User: How does this antibody Fv sit on its target, a DUF3077 domain-containing protein from Pseudomonas?

Target: MPLAPLDEQLRTTLHDASLNNQVACITLVSAAQKIDDEELCEALFRTVAILRSDAERLAALAREASRGRIRRKP

Starting design: VH: EVQLVESGGGLVQPGGSLRLSCAASGFTLSDKLMTWVRQAPGKGLEWVSVIFVEDLTFYADSVKGRFTISRHNSKNTLFLQMNSLRAEDTAVYYCARLRRKLGMYVWGQGTTVTVSS VL: DIQMTQSPSSLSASVGDRVTITCRASQSIRNRLNWYQQKPGKAPKLLIFAASKLHTGAPSRFSGSGSGTDFTLTISSLQPEDFATYYCQQTINIPSLTFGQGTKLEIK

Structure prediction before any mutation:
Amino acid sequence: MPLAPLDEQLRTTLHDASLNNQVACITLVSAAQKIDDEELCEALFRTVAILRSDAERLAALAREASRGRIRRKP
Amino acid sequence: EVQLVESGGGLVQPGGSLRLSCAASGFTLSDKLMTWVRQAPGKGLEWVSVIFVEDLTFYADSVKGRFTISRHNSKNTLFLQMNSLRAEDTAVYYCARLRRKLGMYVWGQGTTVTVSS
Amino acid sequence: DIQMTQSPSSLSASVGDRVTITCRASQSIRNRLNWYQQKPGKAPKLLIFAASKLHTGAPSRFSGSGSGTDFTLTISSLQPEDFATYYCQQTINIPSLTFGQGTKLEIK
Repeated sequence: MPLAPLDEQLRTTLHDASLNNQVACITLVSAAQKIDDEELCEALFRTVAILRSDAERLAALAREASRGRIRRKP
Repeated sequence: EVQLVESGGGLVQPGGSLRLSCAASGFTLSDKLMTWVRQAPGKGLEWVSVIFVEDLTFYADSVKGRFTISRHNSKNTLFLQMNSLRAEDTAVYYCARLRRKLGMYVWGQGTTVTVSS
Repeated sequence: DIQMTQSPSSLSASVGDRVTITCRASQSIRNRLNWYQQKPGKAPKLLIFAASKLHTGAPSRFSGSGSGTDFTLTISSLQPEDFATYYCQQTINIPSLTFGQGTKLEIK
């Protein structure tokens, strides 16, 4: 069944946030490759791990929203 | 003594699946960078996948979407799940311990995967 | 990805010879270059890391030099156990760690 407008807005917001985190991960990996500081490099990769995990969770929520399992009240 | 022992190789048909194991001894796997490298018959070394702390994973483009690296820290074992296998995946598969400054400084002896009809 | 090109692809030499193998990176990798030795049917072994640092247990006749894009592995006096294939590898572009295509060193 098609989503109500507010529920479609929720779905796209979650989906877009997930994609933004994935793009940030790509940028941070590139930055980590260009530095010699081992502690900073490790911190960048730990940040990538957090953002990738959040991207996966946001994508899962977007799928639940598309199935109507998460709704917005008008 | 630090050792890595691969297992799980064999003959499989194209489109099939296989799971490789890499048992570590002499060190704890959970906070180390671990990697898989393969070598097709008569060819050079090719990086396949790496797993970082917090189970952050990366893959070569040639295997992305088909292979999954993982580990069970309580078993001190690294895994490579290989799905949708192709003839070009035929190789000896090595696991290795990785450090940024040292590279791949501990290697297993490899396990052979043959993908053919 | 950073491409690693080794030269020569193969070479024949006699015991006692001085042998030089080169590796070129497609862009600067500073000193983040490793050399590995692989004998037939065996796993690779790390010989040199950080372009010039000898790994524990590697014979002192092996040495490495270079920085930026051009790197050299030298064996000062070739021994029978040195007949193997040698690979360079860049270690700057983690997680994508590319190898050279290999240099096969054979007995003349």

Advisor: VH CDR-H2 lies against the target helix bearing F45, R46 and R52, while CDR-H3 reaches E38 and C41. VL CDR-L1 pairs two arginines with D36, in a target loop, and CDR-L3 hydrogen-bonds to Q33. Binder residues carry VH or VL, numbered sequentially along each chain; the others are the target's. Every structure and shift in binding here is computed, not measured.

User: VL R32 forms a salt bridge with D36. Would dropping the mutant with R to Y at position 32 mean missing a better binder?

Advisor: Yes, it is predicted to bind better and becomes the baseline. The tyrosine both hydrogen-bonds to D36 and packs against it, a combination that may suit this loop. Meanwhile, VH R99 takes over the E38 salt bridge from VH R100.

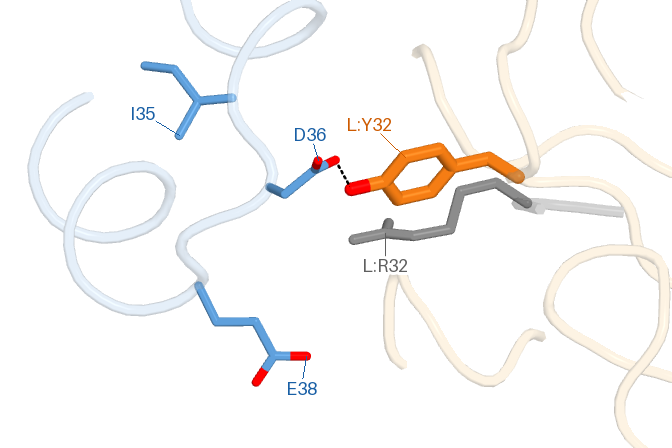
VL R to Y at position 32 near D36, with the old side chain gray, the new one orange and target residues blue. In every panel, a dashed line is a polar contact in that particular model; some don't hold up in repeat predictions, and the text doesn't count them.

User: VL R30 salt-bridges D36, rests against K34 and hydrogen-bonds to the Q33 backbone. Which way does binding move with R to T at position 30?

Advisor: Sharply downward, by prediction. Threonine keeps no lasting contact, probably because it lacks arginine's reach and charge.

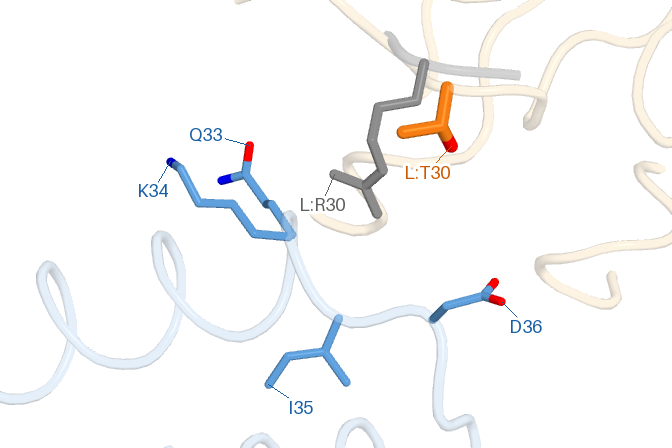
VL R to T at position 30, with Q33, K34 and D36.

User: VH R99 pairs with E38. What is the effect of R to Y at position 99?

Advisor: Negative, and strongly so in the model. No reliable placement emerges, so new contacts are unknown. Losing the positive charge opposite E38 is a plausible cause.

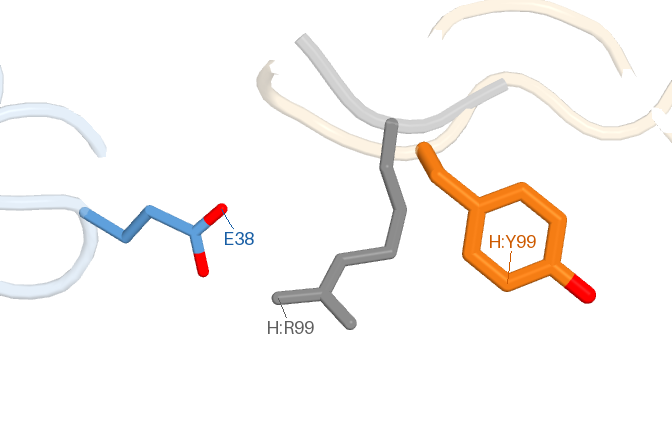
VH R to Y at position 99 near E38, overlaid on the baseline pose.

User: In the baseline, VL I94 leans on F45. Does I to N at position 94 strengthen the hold?

Advisor: No, predicted binding gets much weaker, and the binder's position is uncertain. A polar amide may be a poor neighbor for the hydrophobic F45 ring.

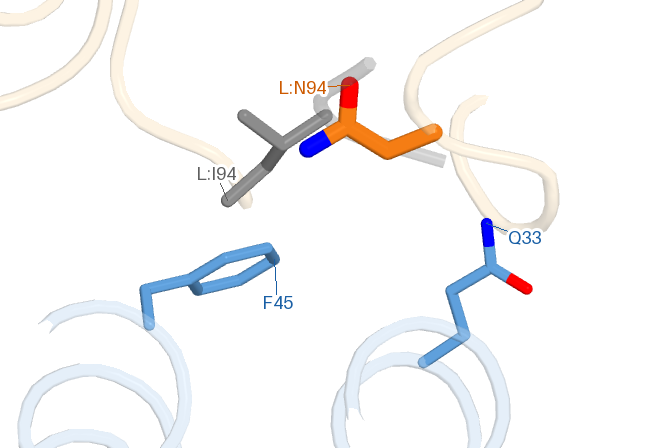
VL I to N at position 94, with Q33 and F45.

User: VH T57 hydrogen-bonds to R52 through its backbone. Would T to Y at position 57 tighten or loosen the grip?

Advisor: It is expected to loosen it. The tyrosine only grazes A49, and VH L56 leaves F45, V48 and A49 for R46. The bulky ring seems to shift how the loop sits.

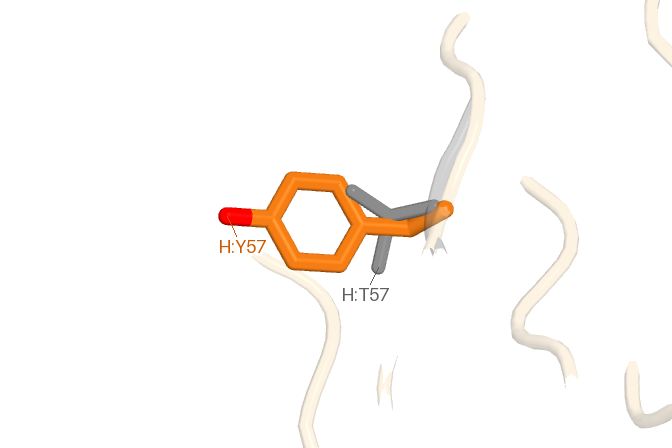
VH T to Y at position 57, with the old binder overlaid on the new pose.

User: VH E54 forms a salt bridge with R46. If I discard E to D at position 54, do I lose a better binder?

Advisor: No, predicted binding declines. The bridge survives, but VH V53 loses R46 and VH L56 loses V48 and R52. Perhaps the shorter acid pulls the loop out of place to reach its partner.

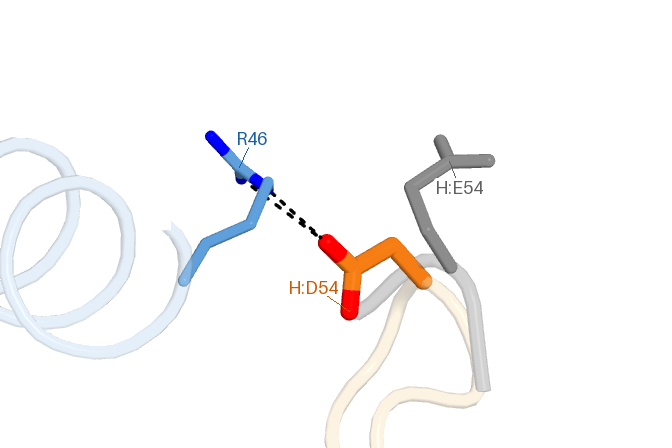
VH E to D at position 54 near R46, with the old binder overlaid on the new pose.

User: VH F58 packs against F45 and R52. In which direction does F to S at position 58 take binding?

Advisor: Steeply downward in the prediction. Serine makes no consistent contact, VH L56 slips off F45, and the VH E54 bridge to R46 breaks. The ring likely helps seat the whole loop.

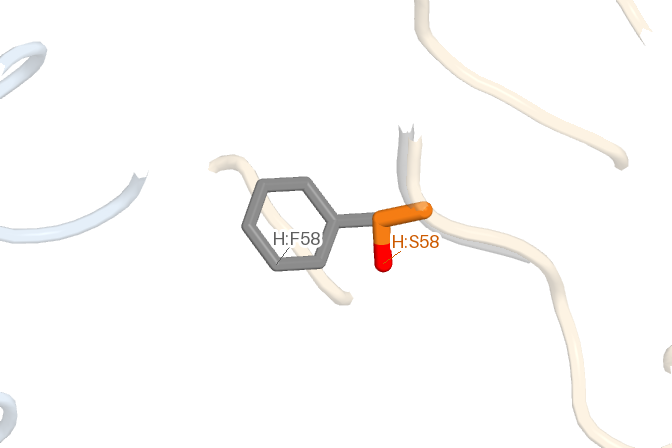
VH F to S at position 58, with the old binder overlaid on the new pose.

User: VL Y32 packs against D36 and hydrogen-bonds to it. What is the verdict on Y to L at position 32?

Advisor: Negative, with a large predicted loss. Leucine has no stable contact, and the VH R99 bridge to E38 goes, though VH K101 gains one to D36. A purely hydrophobic side chain presumably offers this aspartate little.

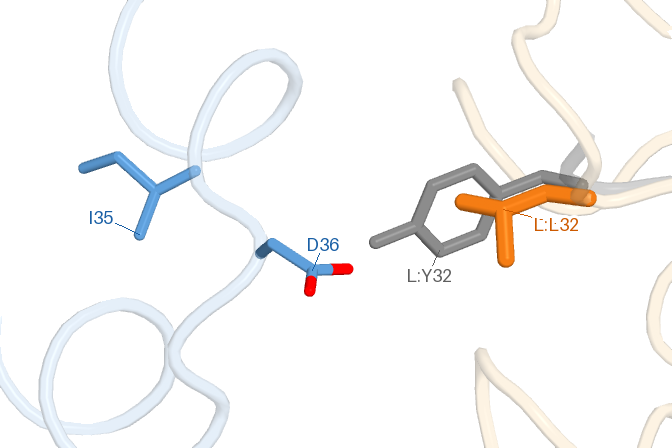
VL Y to L at position 32, with I35 and D36.

User: VH L56 nestles among F45, V48, A49 and R52. Does L to I at position 56 make the hold stronger?

Advisor: No, modelled binding is far weaker. Isoleucine touches R46 instead, while VH T57 loses R52 and VH F58 loses F45. Branching closer to the backbone probably spoils the fit, despite the same size.

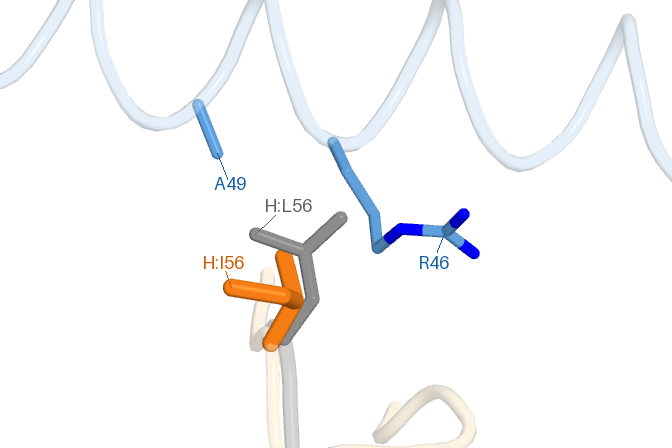
VH L to I at position 56 near R46 and A49, with the old binder overlaid on the new pose.

User: Back to VH F58, against F45 and R52. Is the grip tighter or looser with F to W at position 58?

Advisor: Looser, the model suggests, though less drastically than with serine. Tryptophan keeps F45 but loses R52, so the double ring may fit this space less well.

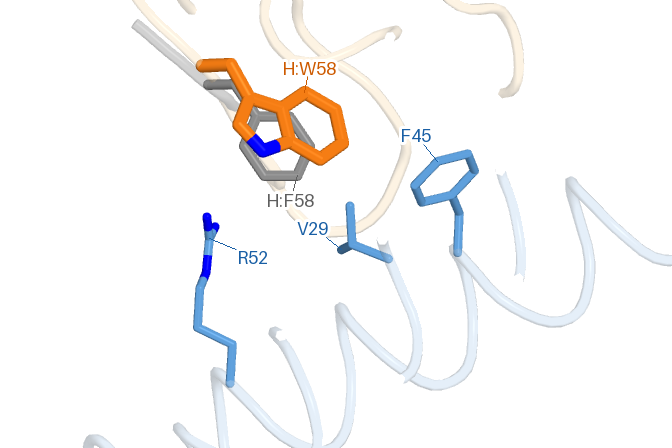
VH F to W at position 58, with V29, F45 and R52.

User: VH L56 contacts F45, V48, A49 and R52. Would leaving L to Y at position 56 off the panel cost me a better binder?

Advisor: No, predicted binding falls heavily, with no dependable pose to inspect. Taken with isoleucine, this suggests a snug site that suits leucine's shape.

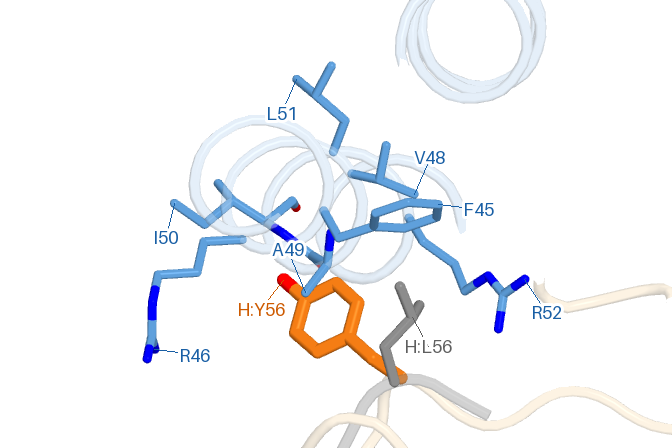
VH L to Y at position 56 near F45, V48, A49 and R52, overlaid on the baseline pose.

User: VH F52 rests on F45. Which way does binding go with F to L at position 52?

Advisor: Upward, by prediction, so this mutant becomes the baseline, retaining VL Y32. Leucine still packs against F45, while VH K101 loses its packing on D36 and VL N93 its hydrogen bond to Q33. These contacts don't explain the gain.

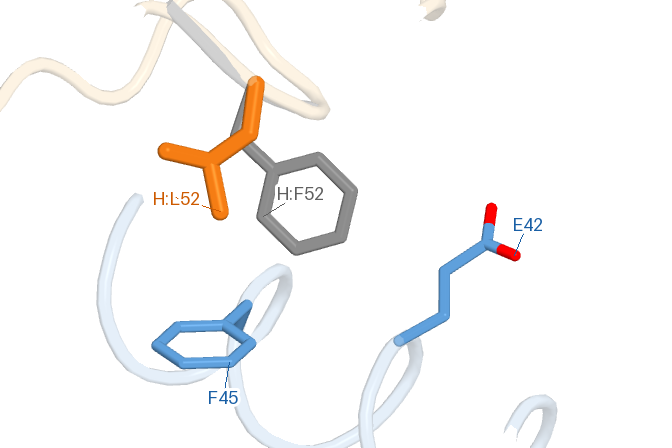
VH F to L at position 52, with E42 and F45.

User: VH R99 still pairs with E38. What does R to D at position 99 do?

Advisor: Negative: the computed drop is large. Aspartate finds no lasting partner, and VH F58 loses F45. An acid facing E38 likely replaces attraction with repulsion.

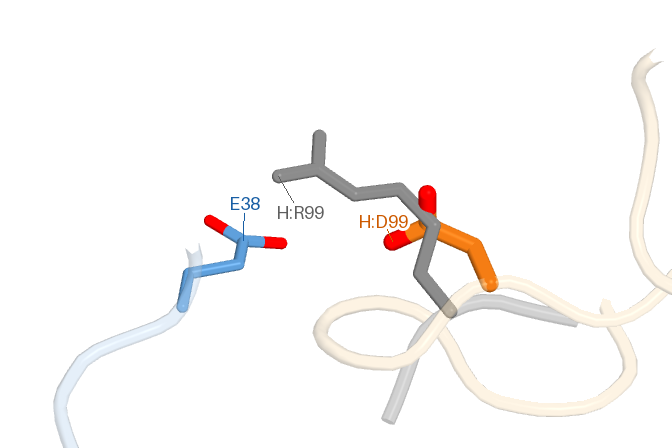
VH R to D at position 99, with E38.

User: VL Y32 has its hydrogen bond and packing with D36. Does Y to W at position 32 strengthen binding?

Advisor: No, it is predicted to be much weaker. Tryptophan packs against D36 without the hydrogen bond, and VH F58 comes off F45. A ring alone seems insufficient without tyrosine's well-placed hydroxyl.

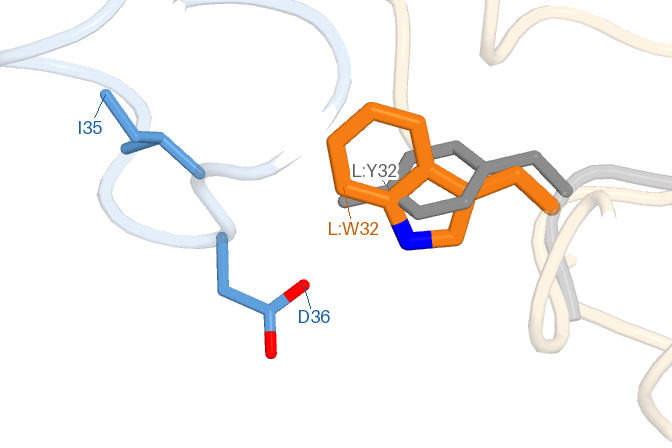
VL Y to W at position 32, with I35 and D36.

User: Given the VH R99 salt bridge to E38, would R to H at position 99 tighten or loosen the grip?

Advisor: Loosen it greatly, in the model. Histidine only brushes E38, and VH F58 again loses F45. Shorter and mostly neutral, it probably fails, like tyrosine and aspartate, to supply a far-reaching positive charge.

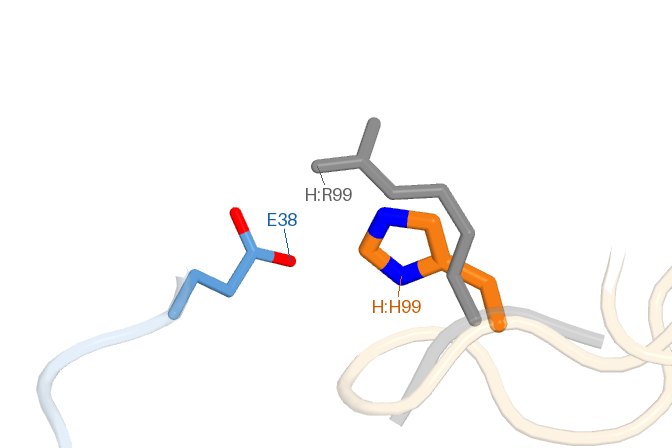
VH R to H at position 99, with E38.

User: VL R30 touches Q33, K34 and D36. Do I miss a better binder by skipping R to V at position 30?

Advisor: No, predicted binding declines sharply. Like threonine, valine has no persistent contact and is probably too short. A new bridge from VH K101 to D36 evidently doesn't compensate.

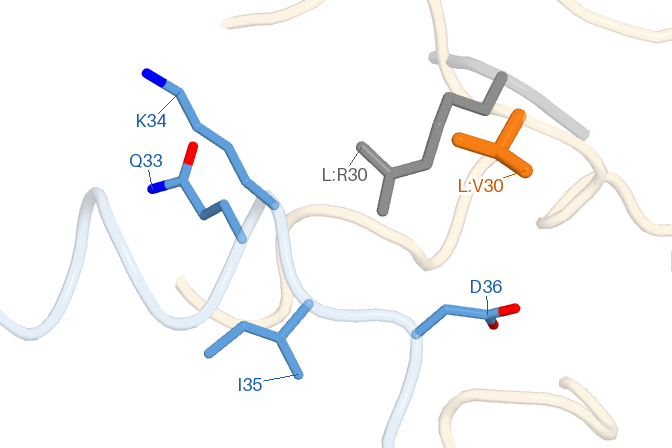
VL R to V at position 30, with Q33, K34 and D36.

User: In this baseline, VH F58 packs only against F45. Does F to Y at position 58 move binding up or down?

Advisor: Predicted binding is about level, so the baseline stays. Tyrosine lightly touches V29, F45, V48 and R52. A single six-membered ring appears to be the suitable size, with or without a hydroxyl.

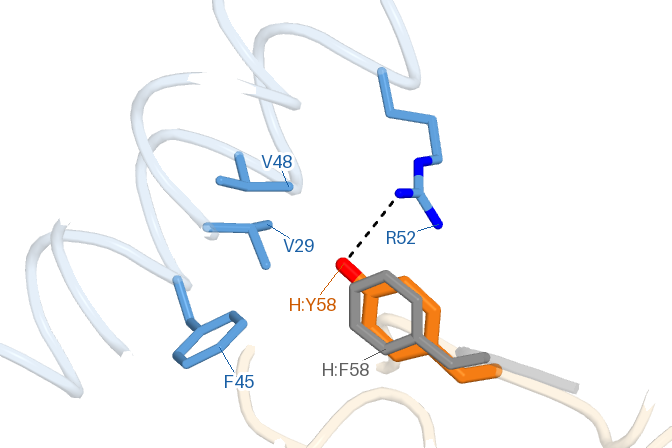
VH F to Y at position 58, with V29, F45, V48 and R52.

User: VL I94 now just skims F45. What is the effect of I to L at position 94?

Advisor: Neutral, by prediction, so the change isn't kept. Leucine's backbone hydrogen-bonds to Q33, and VL P95 moves from V29 to F45, which VH F58 loses. Unlike asparagine, leucine preserves the hydrophobic character, which may be why it is tolerated.

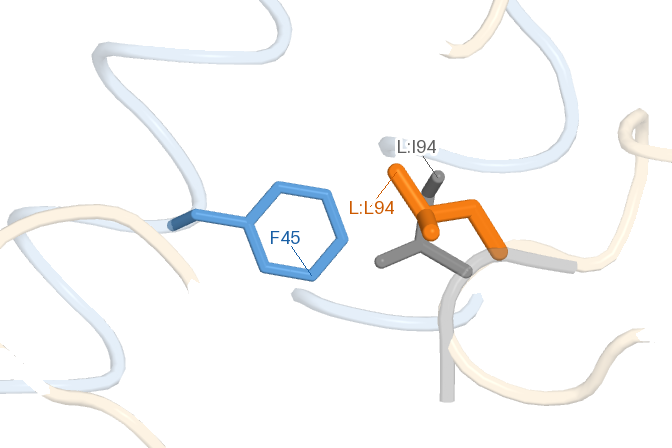
VL I to L at position 94, with F45.

User: Which design comes out best, and what does this target want from a binder?

Advisor: The best combines VL R to Y at position 32 with VH F to L at position 52. It is predicted to bind far better than the start, with moderate confidence in the modelled interface.

Final design: VH: EVQLVESGGGLVQPGGSLRLSCAASGFTLSDKLMTWVRQAPGKGLEWVSVILVEDLTFYADSVKGRFTISRHNSKNTLFLQMNSLRAEDTAVYYCARLRRKLGMYVWGQGTTVTVSS VL: DIQMTQSPSSLSASVGDRVTITCRASQSIRNYLNWYQQKPGKAPKLLIFAASKLHTGAPSRFSGSGSGTDFTLTISSLQPEDFATYYCQQTINIPSLTFGQGTKLEIK

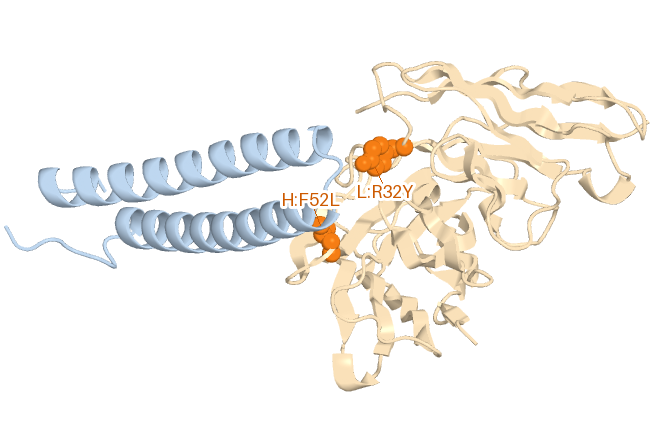
The final complex, with the target pale blue, the binder pale orange and side chains that differ from the start as orange spheres.

Around F45, the predictions favor closely fitted hydrophobic side chains: leucine at VH 52 and VH 56, phenylalanine or tyrosine at VH 58, and isoleucine or leucine at VL 94. Alongside them, they prefer glutamate at VH 54 for R46 and threonine at VH 57, whose backbone meets R52.

At the acidic patch, they favor arginine at VH 99 for E38, arginine at VL 30 for Q33, K34 and D36, and tyrosine at VL 32 to both pack against and hydrogen-bond to D36.

They argue against replacing either arginine with a shorter, neutral or acidic residue, losing the hydroxyl at VL 32, shortening VH 54 or putting a polar amide at VL 94. They also disfavor reshaping VH 56, adding bulk at VH 57, or straying from a single ring at VH 58.